# Fitting a minibinder to the helical face of NifW

The surface this binder covers is a patch of hydrophobic side chains, mostly on helices, with polar and charged residues around its rim. It belongs to NifW, the nitrogenase-stabilizing/protective protein of Methylacidiphilum infernorum.

Target sequence: MADSFLKKMEKLEAAEDFFKLLEIPYDIKVLRVYRLHILQRFHDYISAGSRDVGTQTEEQLKQYYGSLLEKAYRDFVHSTAQEEKVFKVFKEQQPASPRTEVRFVSLDSLIGGSKLKSKTL

Starting binder, 88 residues: GYLVEITLTHDRPIDDEAAASLRRLQRDHKYMADAEIRRESDRVVTLIFDEPSDDPIEIILIAVNNYEYAKMLFGPKGFSPRARAERQ

Computed backbone of the complex, before any changes:
């Protein structure tokens, strides 16, 4: 059943959360530098792919998206030596990144038929 | 498709240069190039766009990508992101 998988995915707030939910191991040093590139590559693979979500179980969906995330991540692992040079420069500009406690409205409540507020905010 | 609204809220005023950088990042983004960016207040920026995909995972990815942009540009402390999507 795809609904349980989607509800879990809707709670994700950071690149790391995709790896944890999909159970893909990762090196935090790679993710700290390449998180945005990995997310975009992951999106590219999803957009290019074909899937039969309606007939797949939660475990099948997890393995499918997990394979795409792992592929996206691996695309950037081989750049680690060059990236450590860039990472030193980048780290000087970026503060340490503690998790911010965030309040989310679940995407499931919005995607599953909830409406955006009609009033201007 | 979806009408997507991403609201990025900070507990301090967002620097004008940081907000301009977000606009440039969104304009150059493959999946959000036509997003409308509104400065709702000195602490709140909203991105609004139509997403043609029917795959909710793509919407979730766009939202998380914007949360990562905001943490980088505005700072991670005091940040309260929110995303909403309405099926069209």

All structures and binding effects described here come from computation, not measurement.

The binder's second helix lays Ile57, Ile60, Leu61 and Val64 across a patch that includes target Leu6, Met9, Phe18 and Phe42. At the rim, binder Glu68 forms a salt bridge with target Arg35, while Lys30 and Tyr31 reach from a binder loop to target Asp44. Each design below mutates the best design so far and is compared with it. Mutations carry forward only where stated.

## 1. What do Glu51Tyr, Asp55Asn and Pro81Val do?

Predicted affinity decreases. Tyr51, on a binder strand, gains hydrogen bonds to target His43 and Ser47, Asn55 keeps the bond to target Tyr65, and Val81 makes no lasting contact. But the binder shifts, and its Glu58 loses a hydrogen bond to target His43, while the polar links to target Asp44 break. The new bonds may not repay those losses.

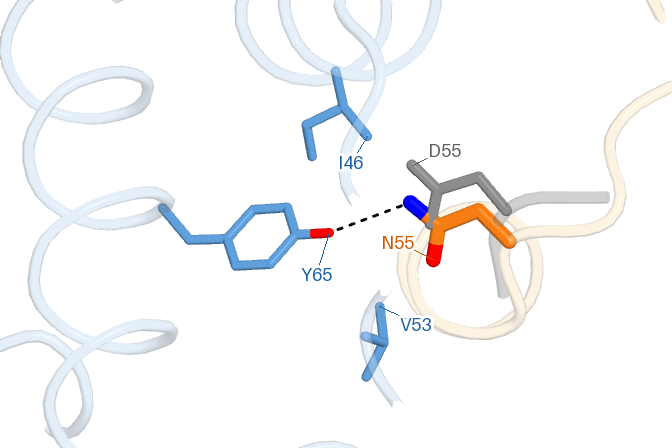
Asp55Asn near target Ile46, Val53 and Tyr65, with the old binder overlaid on the new pose (old side chain gray, new orange, target residues blue). Each close-up shows one of several predicted models, with close polar atoms joined by dashes; a bond that most other predictions lack is treated as absent in the text.

## 2. How do Ile57Val, Pro81Ile and Ala83Val fare?

This design is predicted to bind worse. Ile81 and Val83, on the binder's last strand, pick up Leu107 in the target's C-terminal tail. However, the shorter Val57 no longer reaches target Leu6, which may leave the hydrophobic patch less well filled.

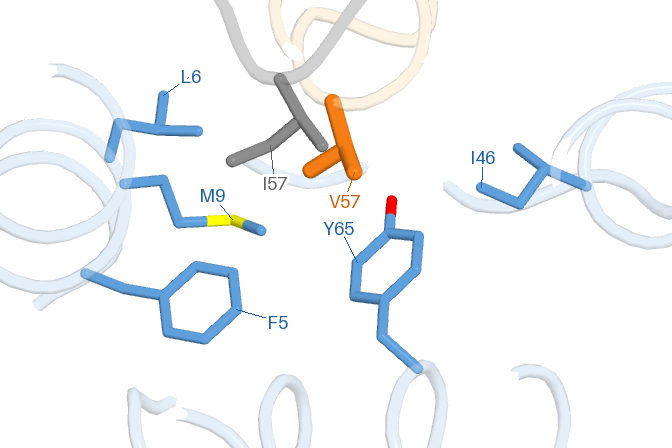
Ile57Val among target Phe5, Leu6, Met9, Ile46 and Tyr65.

## 3. What about Leu25Phe with Asp55Asn?

Predicted affinity increases slightly, and both mutations carry forward. Phe25, in the binder's first helix, grazes target Leu36, which leucine did not. Asn55 preserves the binder loop's hydrogen bond to target Tyr65 without a charge, possibly making it cheaper to shield from water. Either could be responsible.

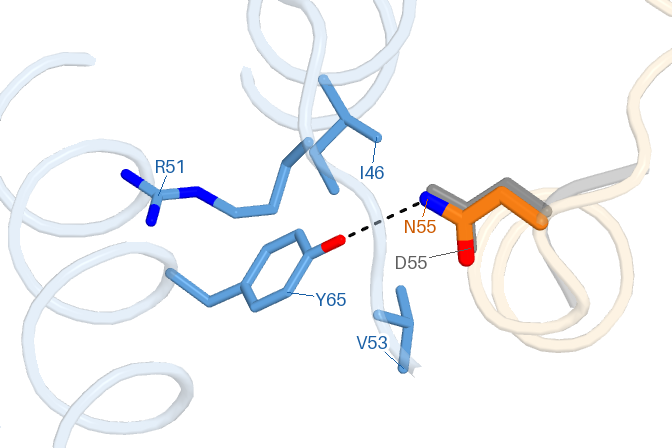
Asp55Asn beside target Ile46, Arg51, Val53 and Tyr65.

## 4. What follows from Pro56Leu, Lys71Arg and Pro81Val?

Together they are expected to hurt. Arg71 trades target Val102 for a salt bridge and backbone hydrogen bond with target Glu13, and Val81 stays peripheral. Leu56 leaves target Leu6 for the tail's Leu110 and Leu116. Proline suits the start of a helix, so replacing it may unsettle this end of the binder's second helix.

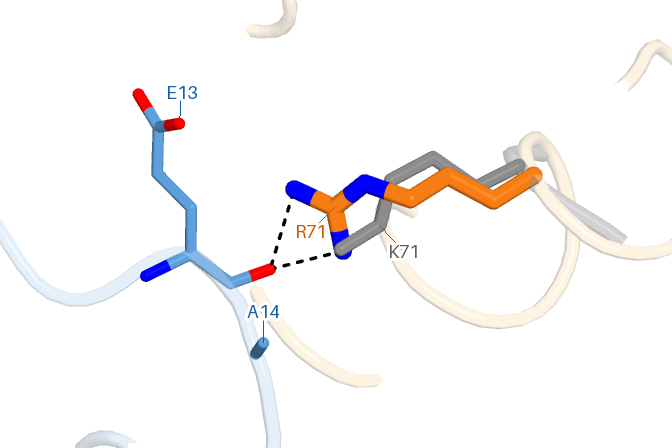
Lys71Arg overlaid beside target Glu13 and Ala14.

## 5. Do Glu36Met and Ala85Tyr change anything?

The pair lowers predicted affinity. Both lie on binder strands: Met36 finds no steady partner, while Tyr85 spreads against target Ser109, Leu110 and Ile111. The binder moves and loses its polar links to target Asp44, perhaps a poor exchange for the tail.

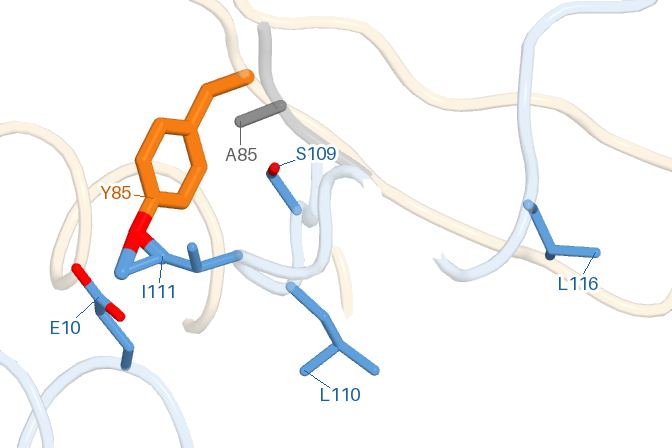
Ala85Tyr with target Ser109, Leu110 and Ile111.

## 6. Where do Phe25Asn and Arg84Phe lead?

Predicted binding stays about the same. Asn25 gives up a glancing contact with target Leu36, and Phe84, on the binder's last strand, settles against target Ser106 and Leu107. Binder Ile60 also slips off target Phe18, so gains and losses may cancel.

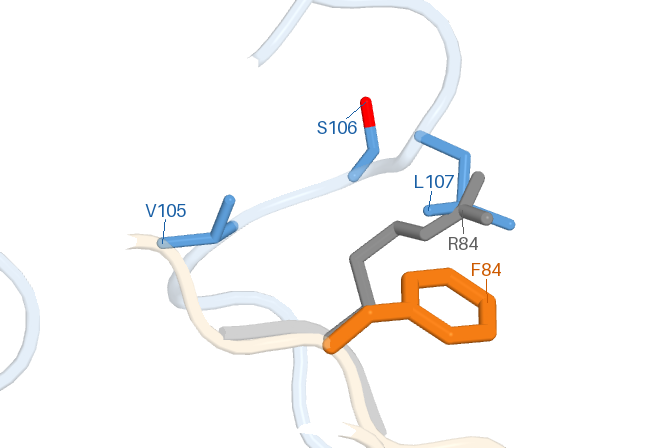
Arg84Phe overlaid near target Val105, Ser106 and Leu107.

## 7. What happens with Met72Glu and Glu86Tyr?

Little changes in predicted affinity. Glu72, late in the binder's second helix, rests on target Leu36, whereas methionine touched target Pro95. Tyr86 has no stable contact. Polar links to target Asp44 disappear, possibly offset by new packing on target Leu107.

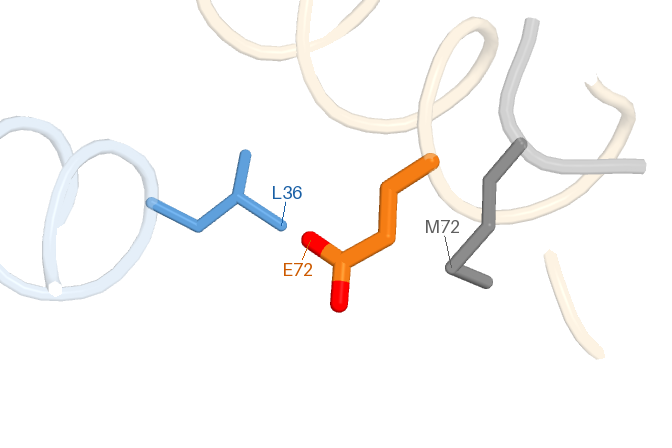
Met72Glu overlaid next to target Leu36.

## 8. How do Asp28Asn, Pro56Leu and Asn66Phe compare?

The binder is predicted to bind worse. Asn28, in its first helix, bonds to the backbone of target Ile111, while Phe66 adds a ring with no target partner. Leu56 keeps target Leu6 this time, so losing that contact cannot explain both Pro56Leu results. Losing proline's rigidity remains a possibility.

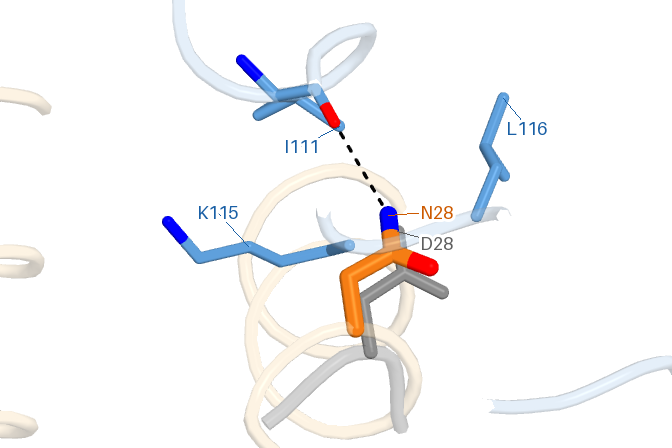
Asp28Asn overlaid near target Ile111, Lys115 and Leu116.

## 9. What comes of Asn65Met and Ala83Ser?

Predicted affinity holds roughly steady. Met65, midway along the binder's second helix, extends from target Leu39 to Gln40 and His43, and Ser83 forms a backbone hydrogen bond with target Leu107. The polar links to target Asp44 are lost, which may cancel the extra packing.

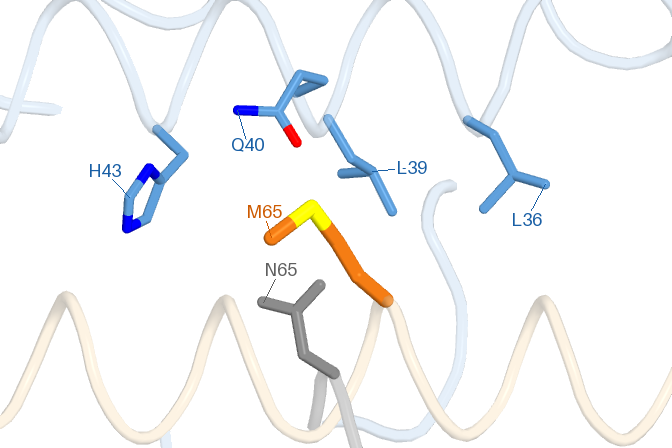
Asn65Met among target Leu36, Leu39, Gln40 and His43.

## 10. What is the effect of Lys71Arg and Phe74Leu?

They are expected to help slightly, and both are kept. Near the end of the binder's second helix, Arg71 leaves target Val102 to hydrogen-bond with the backbone of target Glu13, a natural use of arginine's donor groups. Neither residue at binder position 74 holds a target contact, so any effect there is probably indirect. Their contributions cannot be separated.

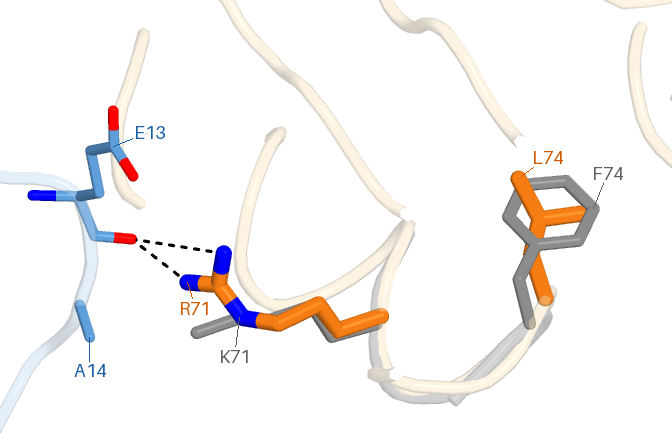
Lys71Arg and Phe74Leu overlaid, with target Glu13 and Ala14.

## 11. How does the binder respond to Asn65Ser and Tyr67Asn?

Its predicted affinity falls. Ser65 still meets target Leu39, while Asn67 replaces ring packing against target Glu13 with a hydrogen bond to its backbone. Losing that broad aromatic surface may matter, though the polar links to target Asp44 also break.

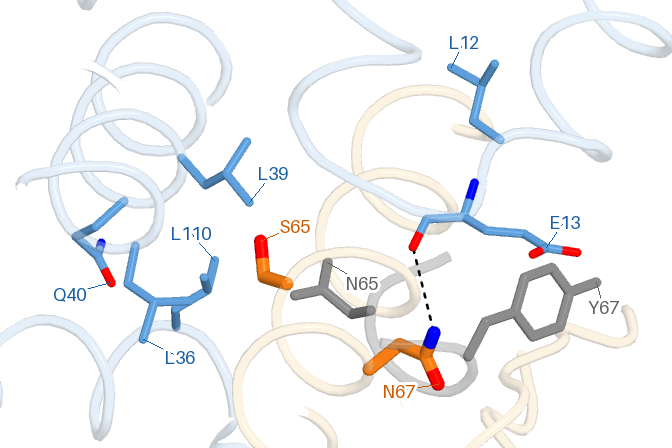
Asn65Ser and Tyr67Asn with target Glu13, Leu39 and Leu110.

## 12. What do Arg24Leu, Phe25Ile and Met72Ser bring?

They bring a slight decrease in predicted affinity. Leu24, in the binder's first helix, finds target Ile111, while Ile25 stays clear of the target. Small, polar Ser72 loses methionine's packing on target Leu36, a plausible cost alongside lost bonds to target Asp44.

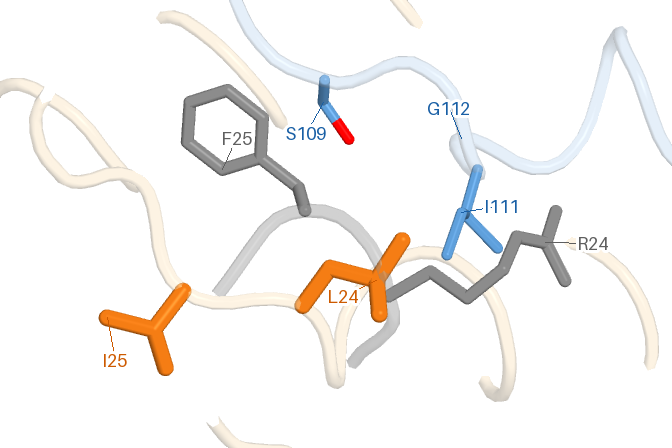
Arg24Leu and Phe25Ile overlaid near target Ser109, Ile111 and Gly112.

## 13. What if Arg24Asp is paired with Val64Tyr?

The combination is expected to hurt. Asp24 has no lasting target contact. Tyr64 bonds to the backbone of target Glu10 and Leu12 but gives up valine's packing on target Glu13 and Ala14. The ring may be too bulky here, displacing the binder enough to pull its Tyr31 off target Asp44.

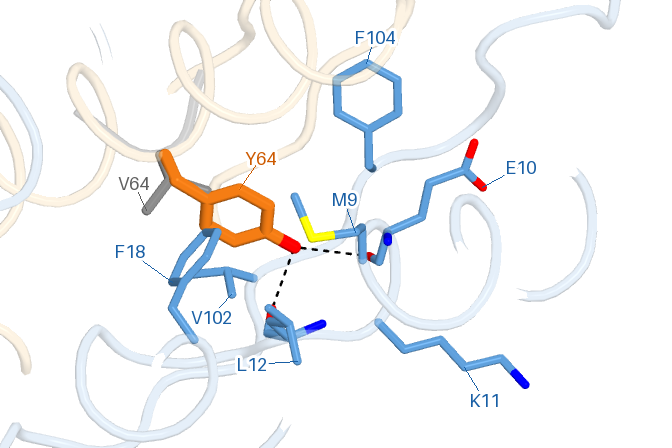
Val64Tyr overlaid among target Glu10, Leu12, Phe18 and Val102.

## 14. How do Phe25Leu and Pro81Arg play out?

Weaker binding is predicted. Binder position 25 remains out of contact, and Arg81 reaches from the last strand to the backbone of target Leu12. In the shifted pose, binder Asn55 loses its hydrogen bond to target Tyr65 and binder Tyr31 loses packing, which may outweigh the gain.

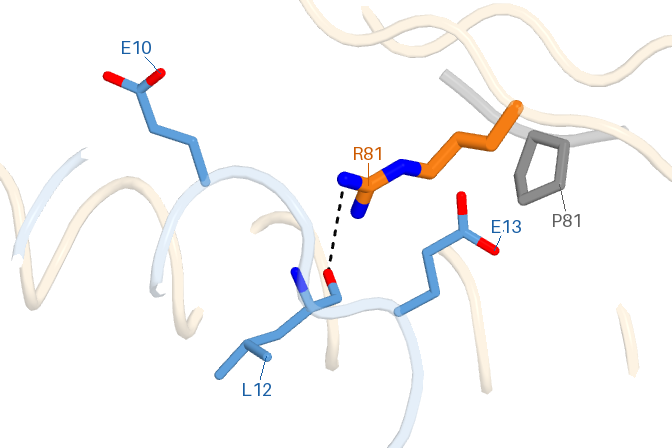
Pro81Arg overlaid beside target Glu10, Leu12 and Glu13.

## 15. What results from Asn55Gly, Glu58Asn and Glu68Trp?

Predicted affinity drops sharply, and the binder can no longer be placed reliably. The replaced residues had hydrogen-bonded to target Tyr65, His43 and the Ala15 backbone, respectively, and Glu68 also paired with target Arg35. Removing these polar anchors together probably costs too much.

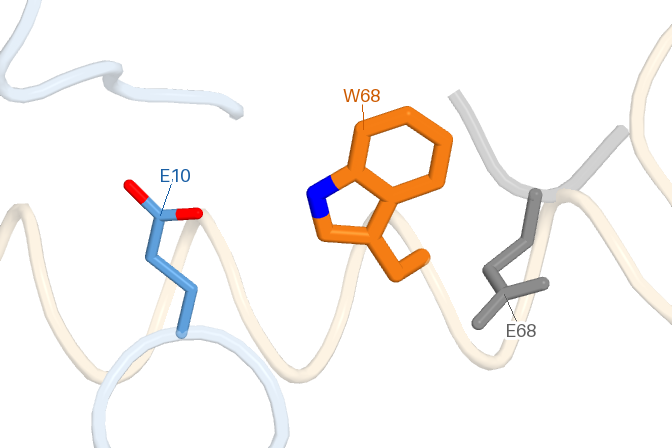
Glu68Trp overlaid, with target Glu10.

## 16. Do Ile62Leu and Asn65Ser make a difference?

Hardly any is predicted. Leu62, in the binder's second helix, lies against target His43 as isoleucine did, consistent with their similar size and chemistry. The smaller Ser65 only brushes target Leu36 and Leu39. Contacts with target Asp44 give way to ones with the tail, at no evident net cost.

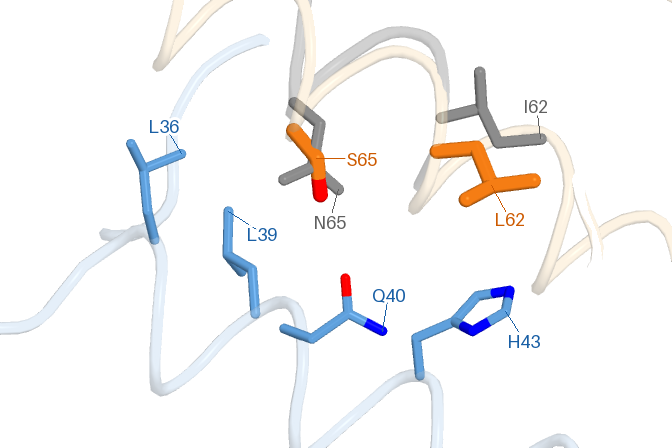
Asn65Ser and Ile62Leu near target Leu36, Leu39, Gln40 and His43.

## 17. What about Asn55Phe and Asn65Ile?

Predicted affinity goes down. Phe55 exchanges the hydrogen bond to target Tyr65 for packing against target Arg51 and Val53, while Ile65 touches target Gln40 as well as Leu39. The rim may prefer polar partners here, although contacts with target Asp44 are lost too.

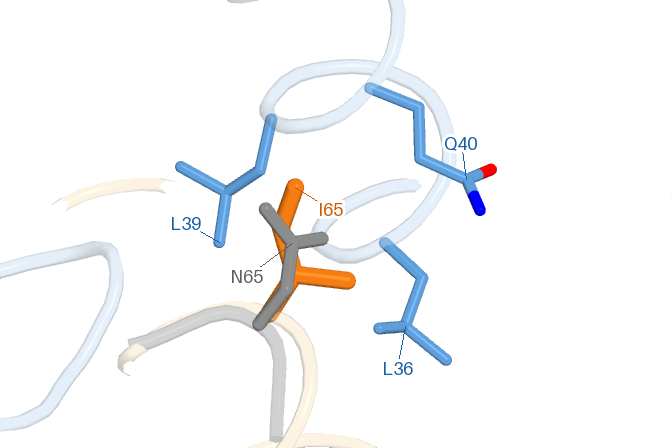
Asn65Ile beside target Leu36, Leu39 and Gln40.

## 18. How do Asp28Asn, Ile37Phe and Asn65Ser fare together?

This design is predicted to bind better and becomes the best design so far. Asn28 skims target Leu110, Phe37 on the binder's second strand has no steady target contact, and Ser65 eases away from target Leu39. These contacts do not explain the gain. It may come from the shifted pose, which returns binder Ile60 to target Phe18 and binder Glu58 to target Ser47.

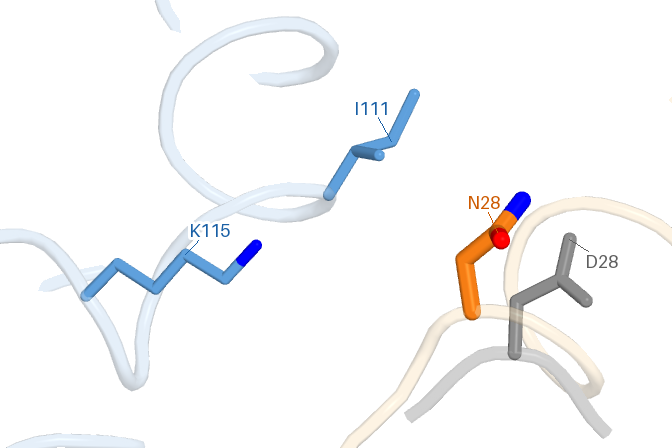
Asp28Asn near target Ile111 and Lys115.

## 19. What happens with Pro56Glu and Glu68Trp?

Far worse binding is predicted, with no dependable pose from which to read new contacts. Glu56 puts a charge where proline met target Leu6, and tryptophan cannot replace Glu68's salt bridge to target Arg35. Glu68Trp appears in both steep declines, making it a suspect, but it is never tested alone.

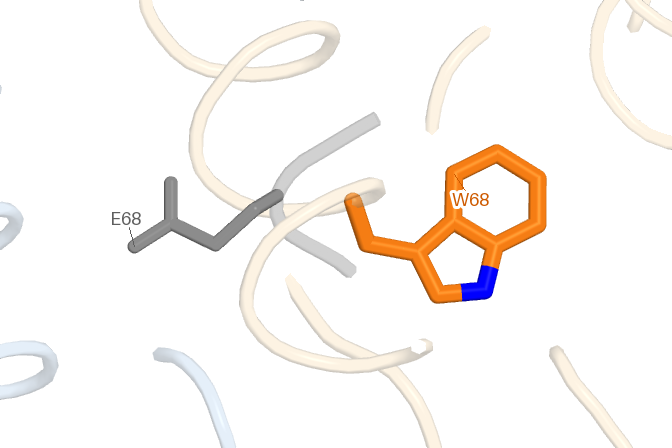
Glu68Trp, with the old binder overlaid on the new pose.

## What does NifW want from a binder?

The best design overall is design 18, predicted to bind far better than the start. It carries Leu25Phe, Asp28Asn, Ile37Phe, Asp55Asn, Asn65Ser, Lys71Arg and Phe74Leu, and its interface is modelled with confidence.

Final sequence: GYLVEITLTHDRPIDDEAAASLRRFQRNHKYMADAEFRRESDRVVTLIFDEPSDNPIEIILIAVSNYEYARMLLGPKGFSPRARAERQ

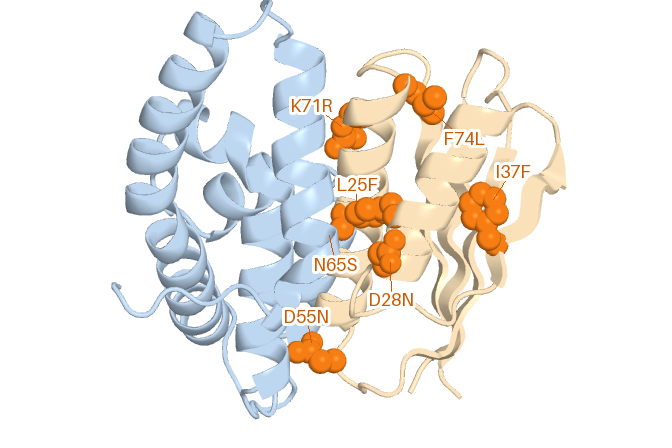
The final complex, with the target pale blue, the binder pale orange and side chains that differ from the start as orange spheres.

The predictions favor a helix with a closely fitting aliphatic face. Binder Pro56, Ile57, Ile60, Leu61 and Val64 cover the patch around target Leu6, Met9, Phe18 and Phe42. Beside them, binder Ile62 rests on target His43, and the ring of binder Tyr67 on target Glu13.

At the rim, they favor matched polar side chains: Asn55 for target Tyr65, Glu58 for target His43, Glu68 for target Arg35 and the Ala15 backbone, and Arg71 for the backbone of target Glu13. Binder Lys30 and Tyr31 hold target Asp44, though some designs lose those bonds without a predicted penalty. Binder position 65 accommodates asparagine, serine or methionine.

The predictions argue against replacing binder Glu68 or Pro56, shortening Ile57, enlarging Val64, or removing the ring at 67 or the hydrogen bond at 55. Each warning is an inference from mutations made in groups. Extra contacts with the target's tail vary from pose to pose and bring no reliable predicted gain, so the fit on the helical patch comes first.